The surface this binder covers has three parts: the target's N-terminal stretch, the end of a helix with the loop and strand that follow it, and an acidic C-terminal tail. The target is a STAS domain-containing protein from Rhodobacterales, and the binder is a nanobody. All structures and binding outcomes here come from computation, and none has been measured.

Target sequence: MRIAKMTTETQKHTLDLPNAFADLDPLVAFLNASRDKAVEVDCSKVAVMPSRCLQLLLGAEQQWRSEGLGFSVTNVNEGCRKSLTLLGLEPNRFEDEETV

Starting binder: QVQLQESGGGLVQAGDSLRLSCAASGRTSSIYYMGWFRQAPGKEREFVAGIYPSDGLTHYADFVKGRFTISRDNVKNTVYLQMNSLKPEDTAVYYCAATTSKSFRLIAESFAYWGQGTQVTVSS

Residues are numbered sequentially along each chain, without an antibody numbering scheme. Every replacement is made in the binder and judged against the working design, the best one so far.

## Three neighbours in CDR3

Lys102 hydrogen-bonds to the target's Phe71, Arg93 and Asp96, largely through backbone atoms. Ser103 grazes target Ser72, and Arg105 lies along target Thr7 to Thr10. Would the binder bind better or worse after K102Y, S103H and R105L?

Far worse, the prediction says. No reliable pose emerges, so there are no new contacts to inspect, and the blame cannot be divided among the three.

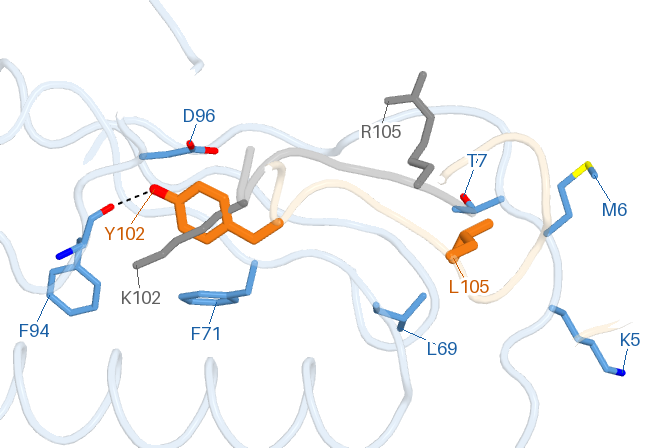
K102Y and R105L near target Thr7, Phe71 and Asp96, with old side chains gray, new ones orange and target residues blue. Only one of the repeated predictions is pictured each time, with dashes for its possible hydrogen bonds; a bond that most other predictions lack is treated as absent in the text.

## Glutamine at 52

Tyr52 in CDR2 rests against the target's Arg65. Does the Y52Q variant still hold on as well?

No, it is predicted to hold far less well, and its placement becomes uncertain. An aromatic face suits arginine's flat, charged end, and a flexible amide probably cannot stand in for it.

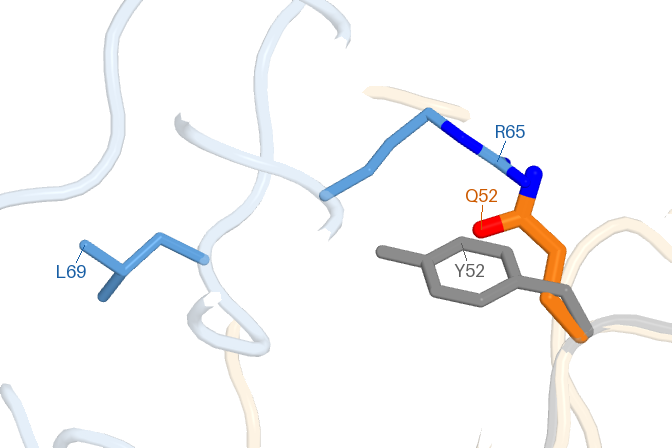
Y52Q laid onto the earlier design's pose, beside target Arg65 and Leu69.

## Isoleucine at 52

Y52I puts a hydrophobic side chain where Tyr52 meets target Arg65. Is this predicted to be the better binder?

No, far worse, again without a dependable pose. Hydrophobicity alone seems insufficient, perhaps because branched isoleucine offers no flat face.

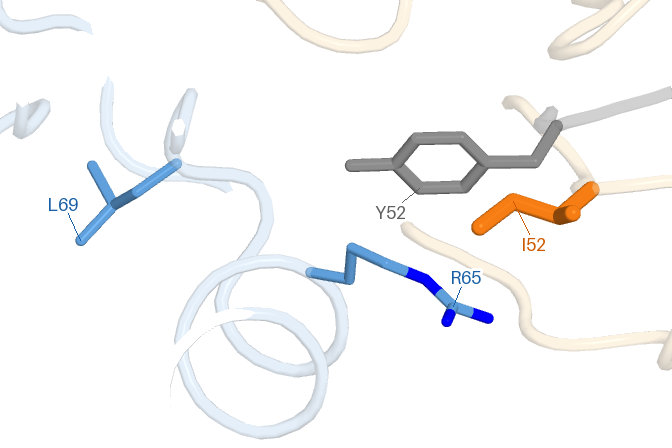
Y52I beside target Arg65 and Leu69.

## Arginine at 100

Thr100 in CDR3 only brushes the target's Asp96, Glu97 and Thr99. Is binding stronger or weaker with T100R?

Neither; it is predicted to be about equal, and we keep threonine. Arginine brushes the same residues without forming a salt bridge, so merely placing a positive charge near the acidic tail appears to buy little.

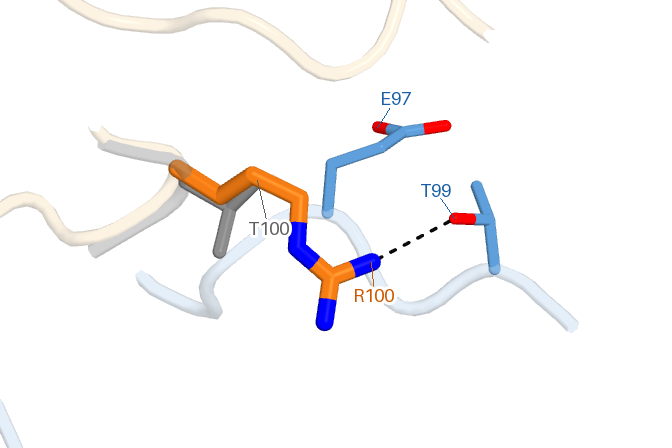
T100R near target Glu97 and Thr99.

## Asparagine at 29

Ser29 in CDR1 sits just within reach of target Glu97. How does S29N alter recognition?

Modelled recognition is essentially unchanged, and serine stays. Asparagine is just as peripheral, which probably explains why swapping small polar groups matters so little.

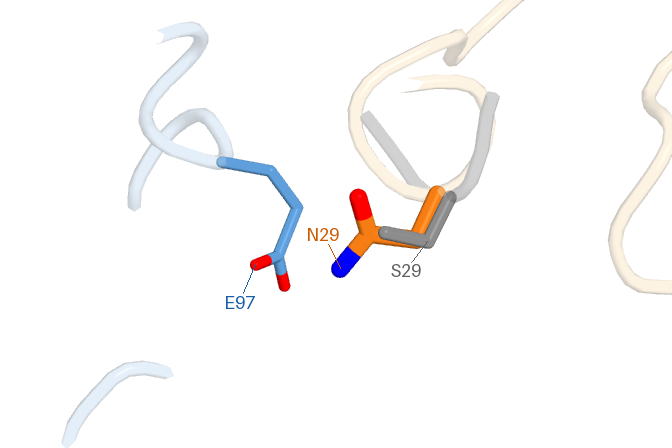
S29N near target Glu97.

## Glycine at 53

Pro53 makes no consistent contact with the target. Does P53G improve binding?

No, predicted binding is far worse, with no trustworthy pose. Contacts cannot explain this. Proline restrains a backbone while glycine frees it, so the replacement may loosen the loop that presents the binder's Tyr52 and Asp55 to target Arg65.

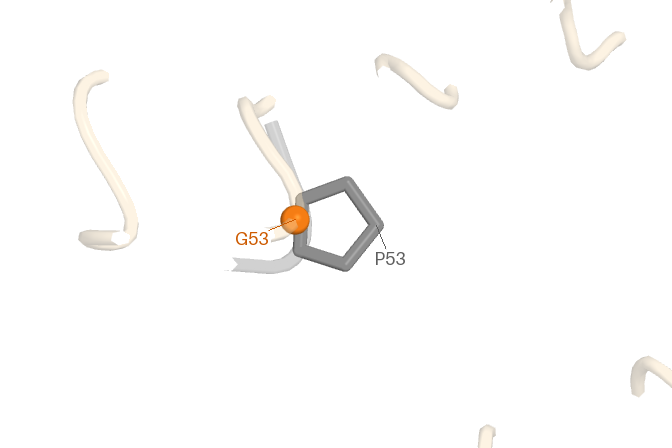
P53G, with no target residue close enough to be drawn.

## Serine at 58

Thr58 in CDR2 skims the target's Arg2. After T58S, would the nanobody bind better or worse?

Better, by prediction, and this becomes the working design. Serine skims Arg2 just as lightly, and the binder's Tyr32 actually loses its hydrogen bond to target Arg65. The contacts leave the gain unexplained.

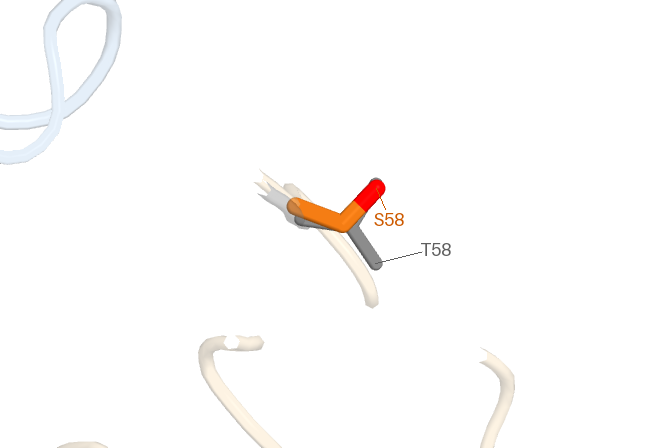
T58S, with no target residue near enough to appear.

## Tryptophan at 30

Ser30 in CDR1 hardly reaches target Glu97 and Glu98. Does the S30W variant hold on as well as before?

Yes, and it is predicted to hold even better, so Trp30 joins the working design. The indole lies against both glutamates. A broad ring can cover the carbon portions of acidic side chains, which probably turns a glancing contact into a useful one.

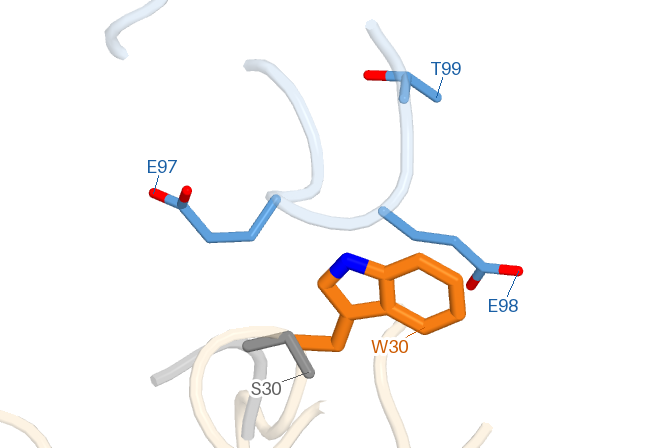
S30W beside target Glu97, Glu98 and Thr99.

## One replacement in each CDR

Tyr32 now only grazes target Arg65, while Tyr52 rests on it. Lys102 keeps its hydrogen bonds and leans on target Ser72 and Phe94. Is the design with Y32I, Y52H and K102R predicted to be the better binder?

No, it is predicted to be far worse and has no reliable pose. Losing Tyr52 is a plausible cause, given the earlier replacements there, but this design cannot isolate it.

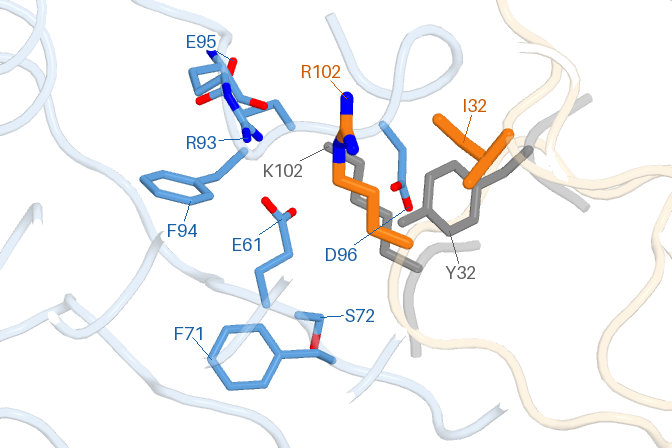
K102R and Y32I with target residues including Glu61, Phe71, Arg93 and Asp96.

## Positions 58, 100 and 105

Ser58 skims target Arg2, and Thr100 now hydrogen-bonds to target Glu98. Arg105 packs along target Thr7 to Glu9 and hydrogen-bonds to Thr8 and Thr10. With S58A, T100R and R105L, is binding stronger or weaker?

Weaker, in the prediction. Ala58 skims Arg2 as before, but Arg100 makes no bond to Glu98, and Leu105 retains only packing on Thr7 and Thr8. The binder's Lys102 also loses its bond to target Asp96. The missing hydrogen bonds are a likely cost, though no single replacement can be blamed.

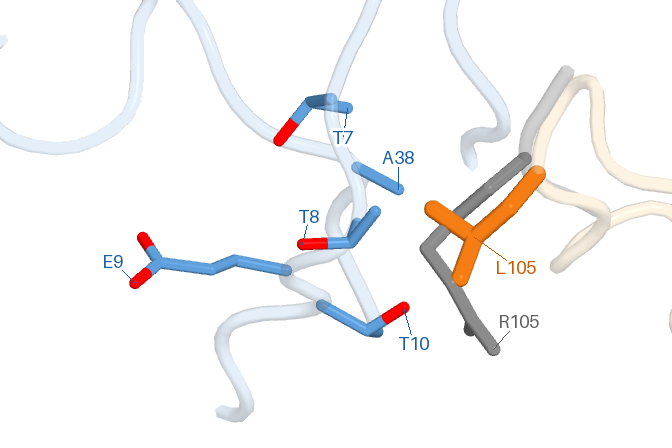
R105L beside target Thr7 through Thr10 and Ala38.

## Lysine at 30

Trp30 lies against the target's Glu97 and Glu98. How does W30K alter recognition?

Predicted recognition worsens greatly. Lysine still touches both glutamates and adds a hydrogen bond to the Glu98 backbone, but it forms no salt bridge, and the binder's Thr100 loses its bond to Glu98. This patch seems to reward a broad ring more than an opposite charge.

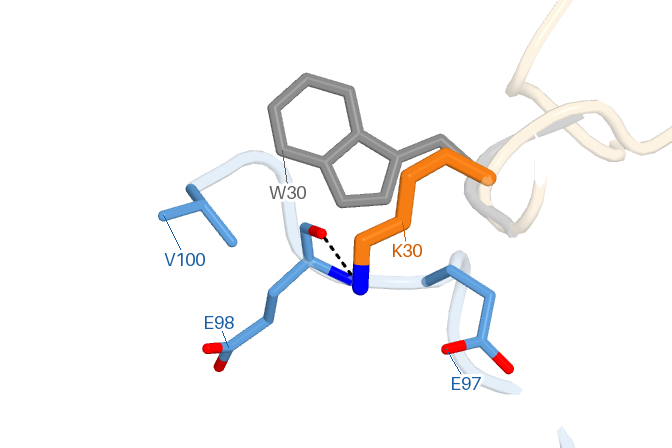
W30K beside target Glu97, Glu98 and Val100.

## Threonine at 107

Ile107 in CDR3 makes only faint contact with target Thr7 and Thr8. Does I107T improve binding?

No, it is predicted to be roughly neutral, and isoleucine stays. Threonine's contact is equally faint, so little seems to be at stake.

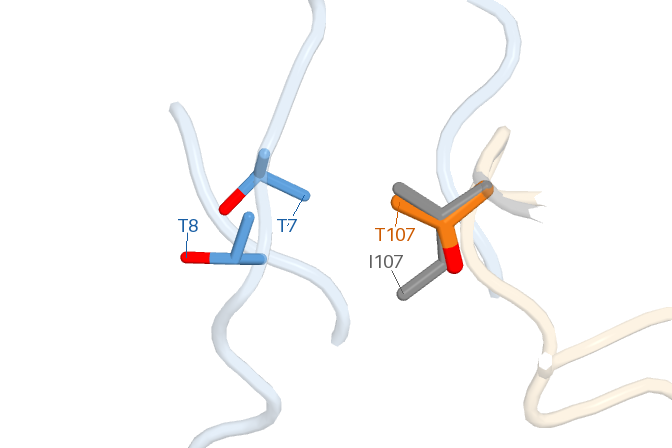
I107T near target Thr7 and Thr8.

## Phenylalanine at 103

Ser103 grazes the target's Ser72. Would the binder bind better or worse after S103F?

Neither; binding should be similar by prediction, so we keep serine. The ring reaches target Thr10, Ala38, Val39, Glu40 and Ser72. However, the binder's Lys102 stops packing on Ser72, and its Arg105 trades packing on target Thr7 and Glu9 for Thr10. The gains and losses may cancel.

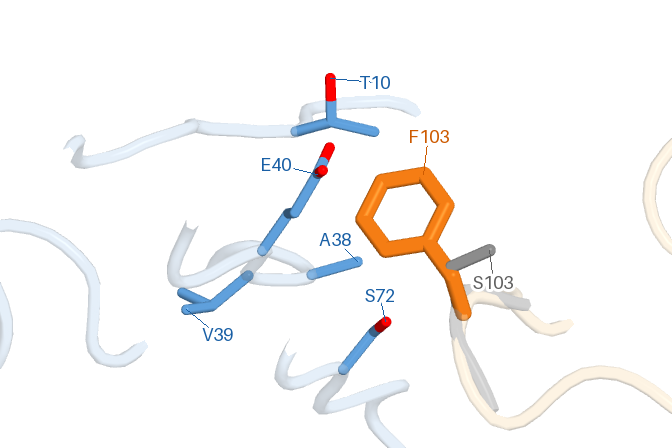
S103F among target Thr10, Ala38, Val39, Glu40 and Ser72.

## Positions 30, 32 and 55

Trp30 covers target Glu97 and Glu98. Tyr32 grazes target Arg65, and Asp55 forms a salt bridge with it. Does the variant with W30H, Y32W and D55Q still hold on as well?

No, its predicted hold is far weaker, and its pose is uncertain. Shrinking the ring at 30 and removing the charge at 55 could each hurt, as could added bulk at 32.

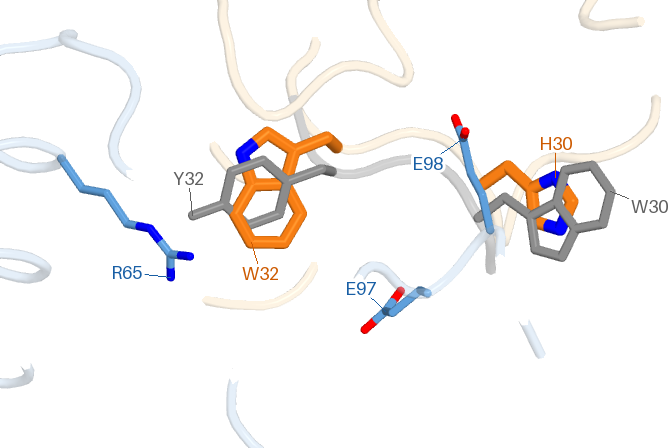
W30H and Y32W with target Arg65, Glu97 and Glu98.

## Positions 59, 104 and 105

His59 packs on target Arg2, Ala4 and Ser66 to Gly68, hydrogen-bonding to the backbone at Arg65, Ser66 and Gly68. Phe104 rests on target Gly70 and pairs with its backbone, while Arg105 runs along target Thr7 to Thr10. Is the design with H59Q, F104M and R105H predicted to be the better binder?

Yes, predicted better, and all three enter the working design. Gln59 keeps most of the packing and the bond to Arg65. Met104 keeps the backbone pairing, and His105 hydrogen-bonds to Thr10 and the Thr7 backbone.

Elsewhere, the binder's Tyr52 gains a bond to the target's Arg65 backbone, and its Phe47 and Leu57 gain packing on target Ala4 and Ser66 respectively, though Lys102 leaves target Ser72. The interface may settle better as a whole, but no one replacement can take the credit.

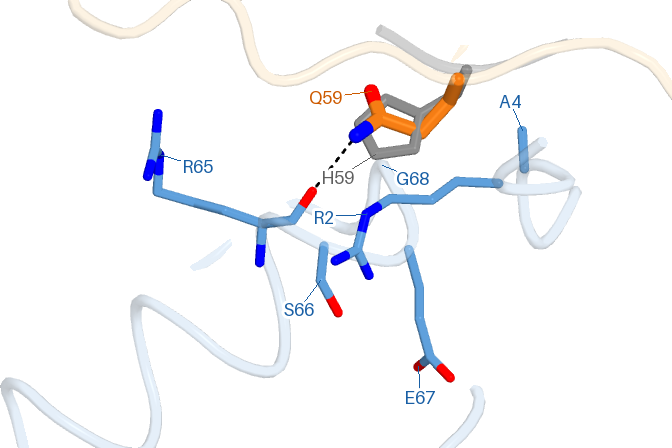
H59Q among target Arg2, Ala4 and Arg65 through Gly68.

## Positions 54, 100 and 107

Ser54 brushes target Arg65, Thr100 packs on and hydrogen-bonds to target Glu98, and Ile107 now rests on target Thr8. Is binding stronger or weaker with S54Q, T100H and I107N?

The prediction is weaker. Gln54 finds no steady partner, His100 only brushes target Asp96 and Glu97, and Asn107 scarcely reaches Thr8. All three give up contact, so the cost may be shared.

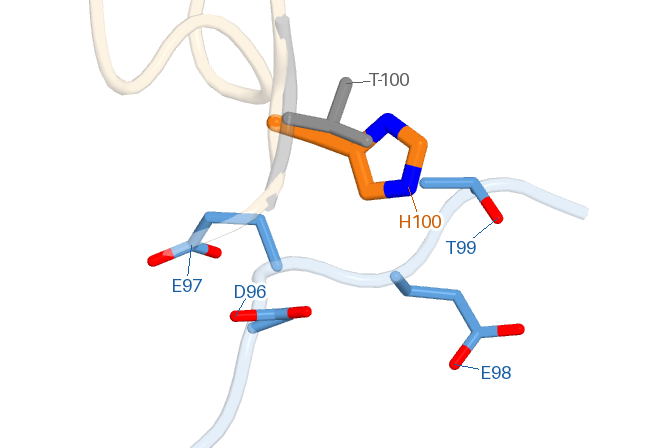
T100H near target Asp96 through Thr99.

## Aspartate at 100

Thr100 sits against target Glu98 and hydrogen-bonds to it. How does T100D alter recognition?

Recognition is predicted to worsen. The hydrogen bond disappears, and aspartate places a negative charge beside the glutamate, so repulsion probably adds to the loss.

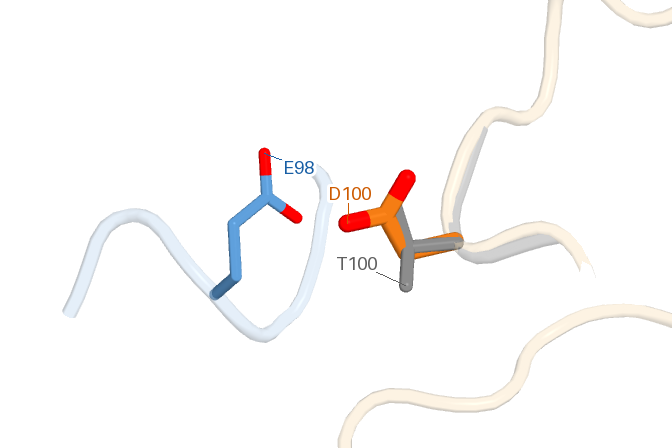
T100D beside target Glu98.

## Positions 54, 58 and 107

Ser54 and Ser58 lightly touch target Arg65 and Arg2 respectively, and Ile107 rests on target Thr8. Do S54G, S58A and I107V improve binding?

No, together they are predicted to be roughly neutral, and none is kept. Gly54 has no steady contact, Ala58 still skims Arg2, and Val107 preserves the packing on Thr8. The binder's Leu57 loses its packing on Arg2. These positions appear to tolerate modest trimming.

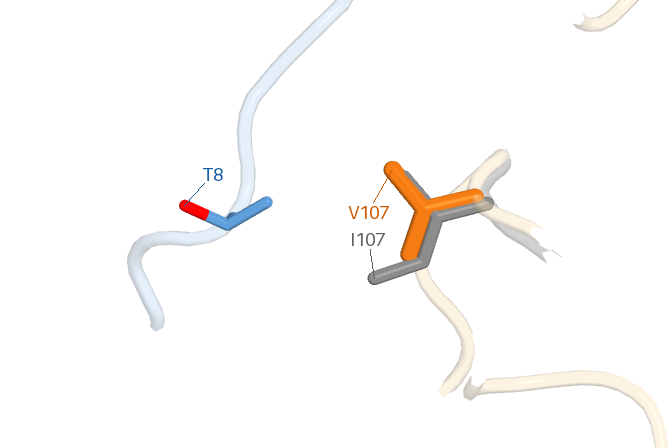
I107V beside target Thr8.

## Phenylalanine at 52

Tyr52 rests on target Arg65 and hydrogen-bonds to its backbone. Would the nanobody bind better or worse with Y52F?

Neither; predicted binding is similar, and tyrosine stays. Phenylalanine keeps the packing but loses the hydrogen bond, and the binder's Lys102 stops packing on target Phe94. Set beside glutamine and isoleucine, this suggests that the ring matters much more than the hydroxyl.

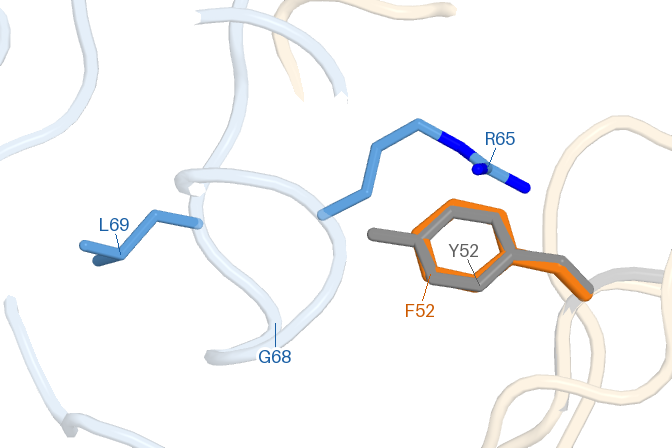
Y52F beside target Arg65, Gly68 and Leu69.

## The design and its target

The best design overall carries S30W, T58S, H59Q, F104M and R105H. It is predicted to bind far better than the starting binder, with a confidently modelled interface.

Final binder: QVQLQESGGGLVQAGDSLRLSCAASGRTSWIYYMGWFRQAPGKEREFVAGIYPSDGLSQYADFVKGRFTISRDNVKNTVYLQMNSLKPEDTAVYYCAATTSKSMHLIAESFAYWGQGTQVTVSS

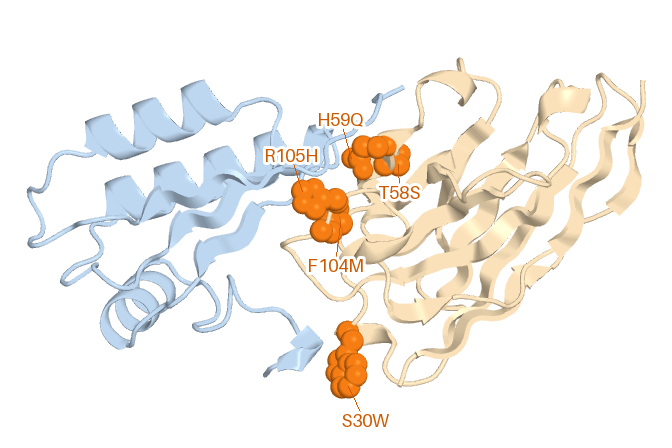
The final complex, with the target pale blue, the binder pale orange and side chains that differ from the start as orange spheres.

So what does this target want? At its Arg65, the predictions favor a tyrosine or phenylalanine ring at binder position 52, with Asp55 supplying a salt bridge and Pro53 probably holding the loop in shape. At its Glu97 and Glu98, they favor the broad ring of Trp30 and the small hydrogen-bond donor Thr100.

Along the target's N-terminal stretch and central loop and strand, the favored design pairs backbones through binder Tyr60, Lys102 and Met104 and packs through Phe47, Leu57 and Leu106. Polar Gln59 and His105 add hydrogen bonds, though they and Met104 are supported only as a set. Serine is favored over threonine at 58, while binder positions 29, 103 and 107 allow some variation.

The predictions argue against glutamine or isoleucine at 52, glycine at 53, lysine at 30 and aspartate at 100. They also suggest caution with Lys102, which is replaced only in combinations that lose the pose, and they give no support to adding positive charge simply because the target's tail is acidic.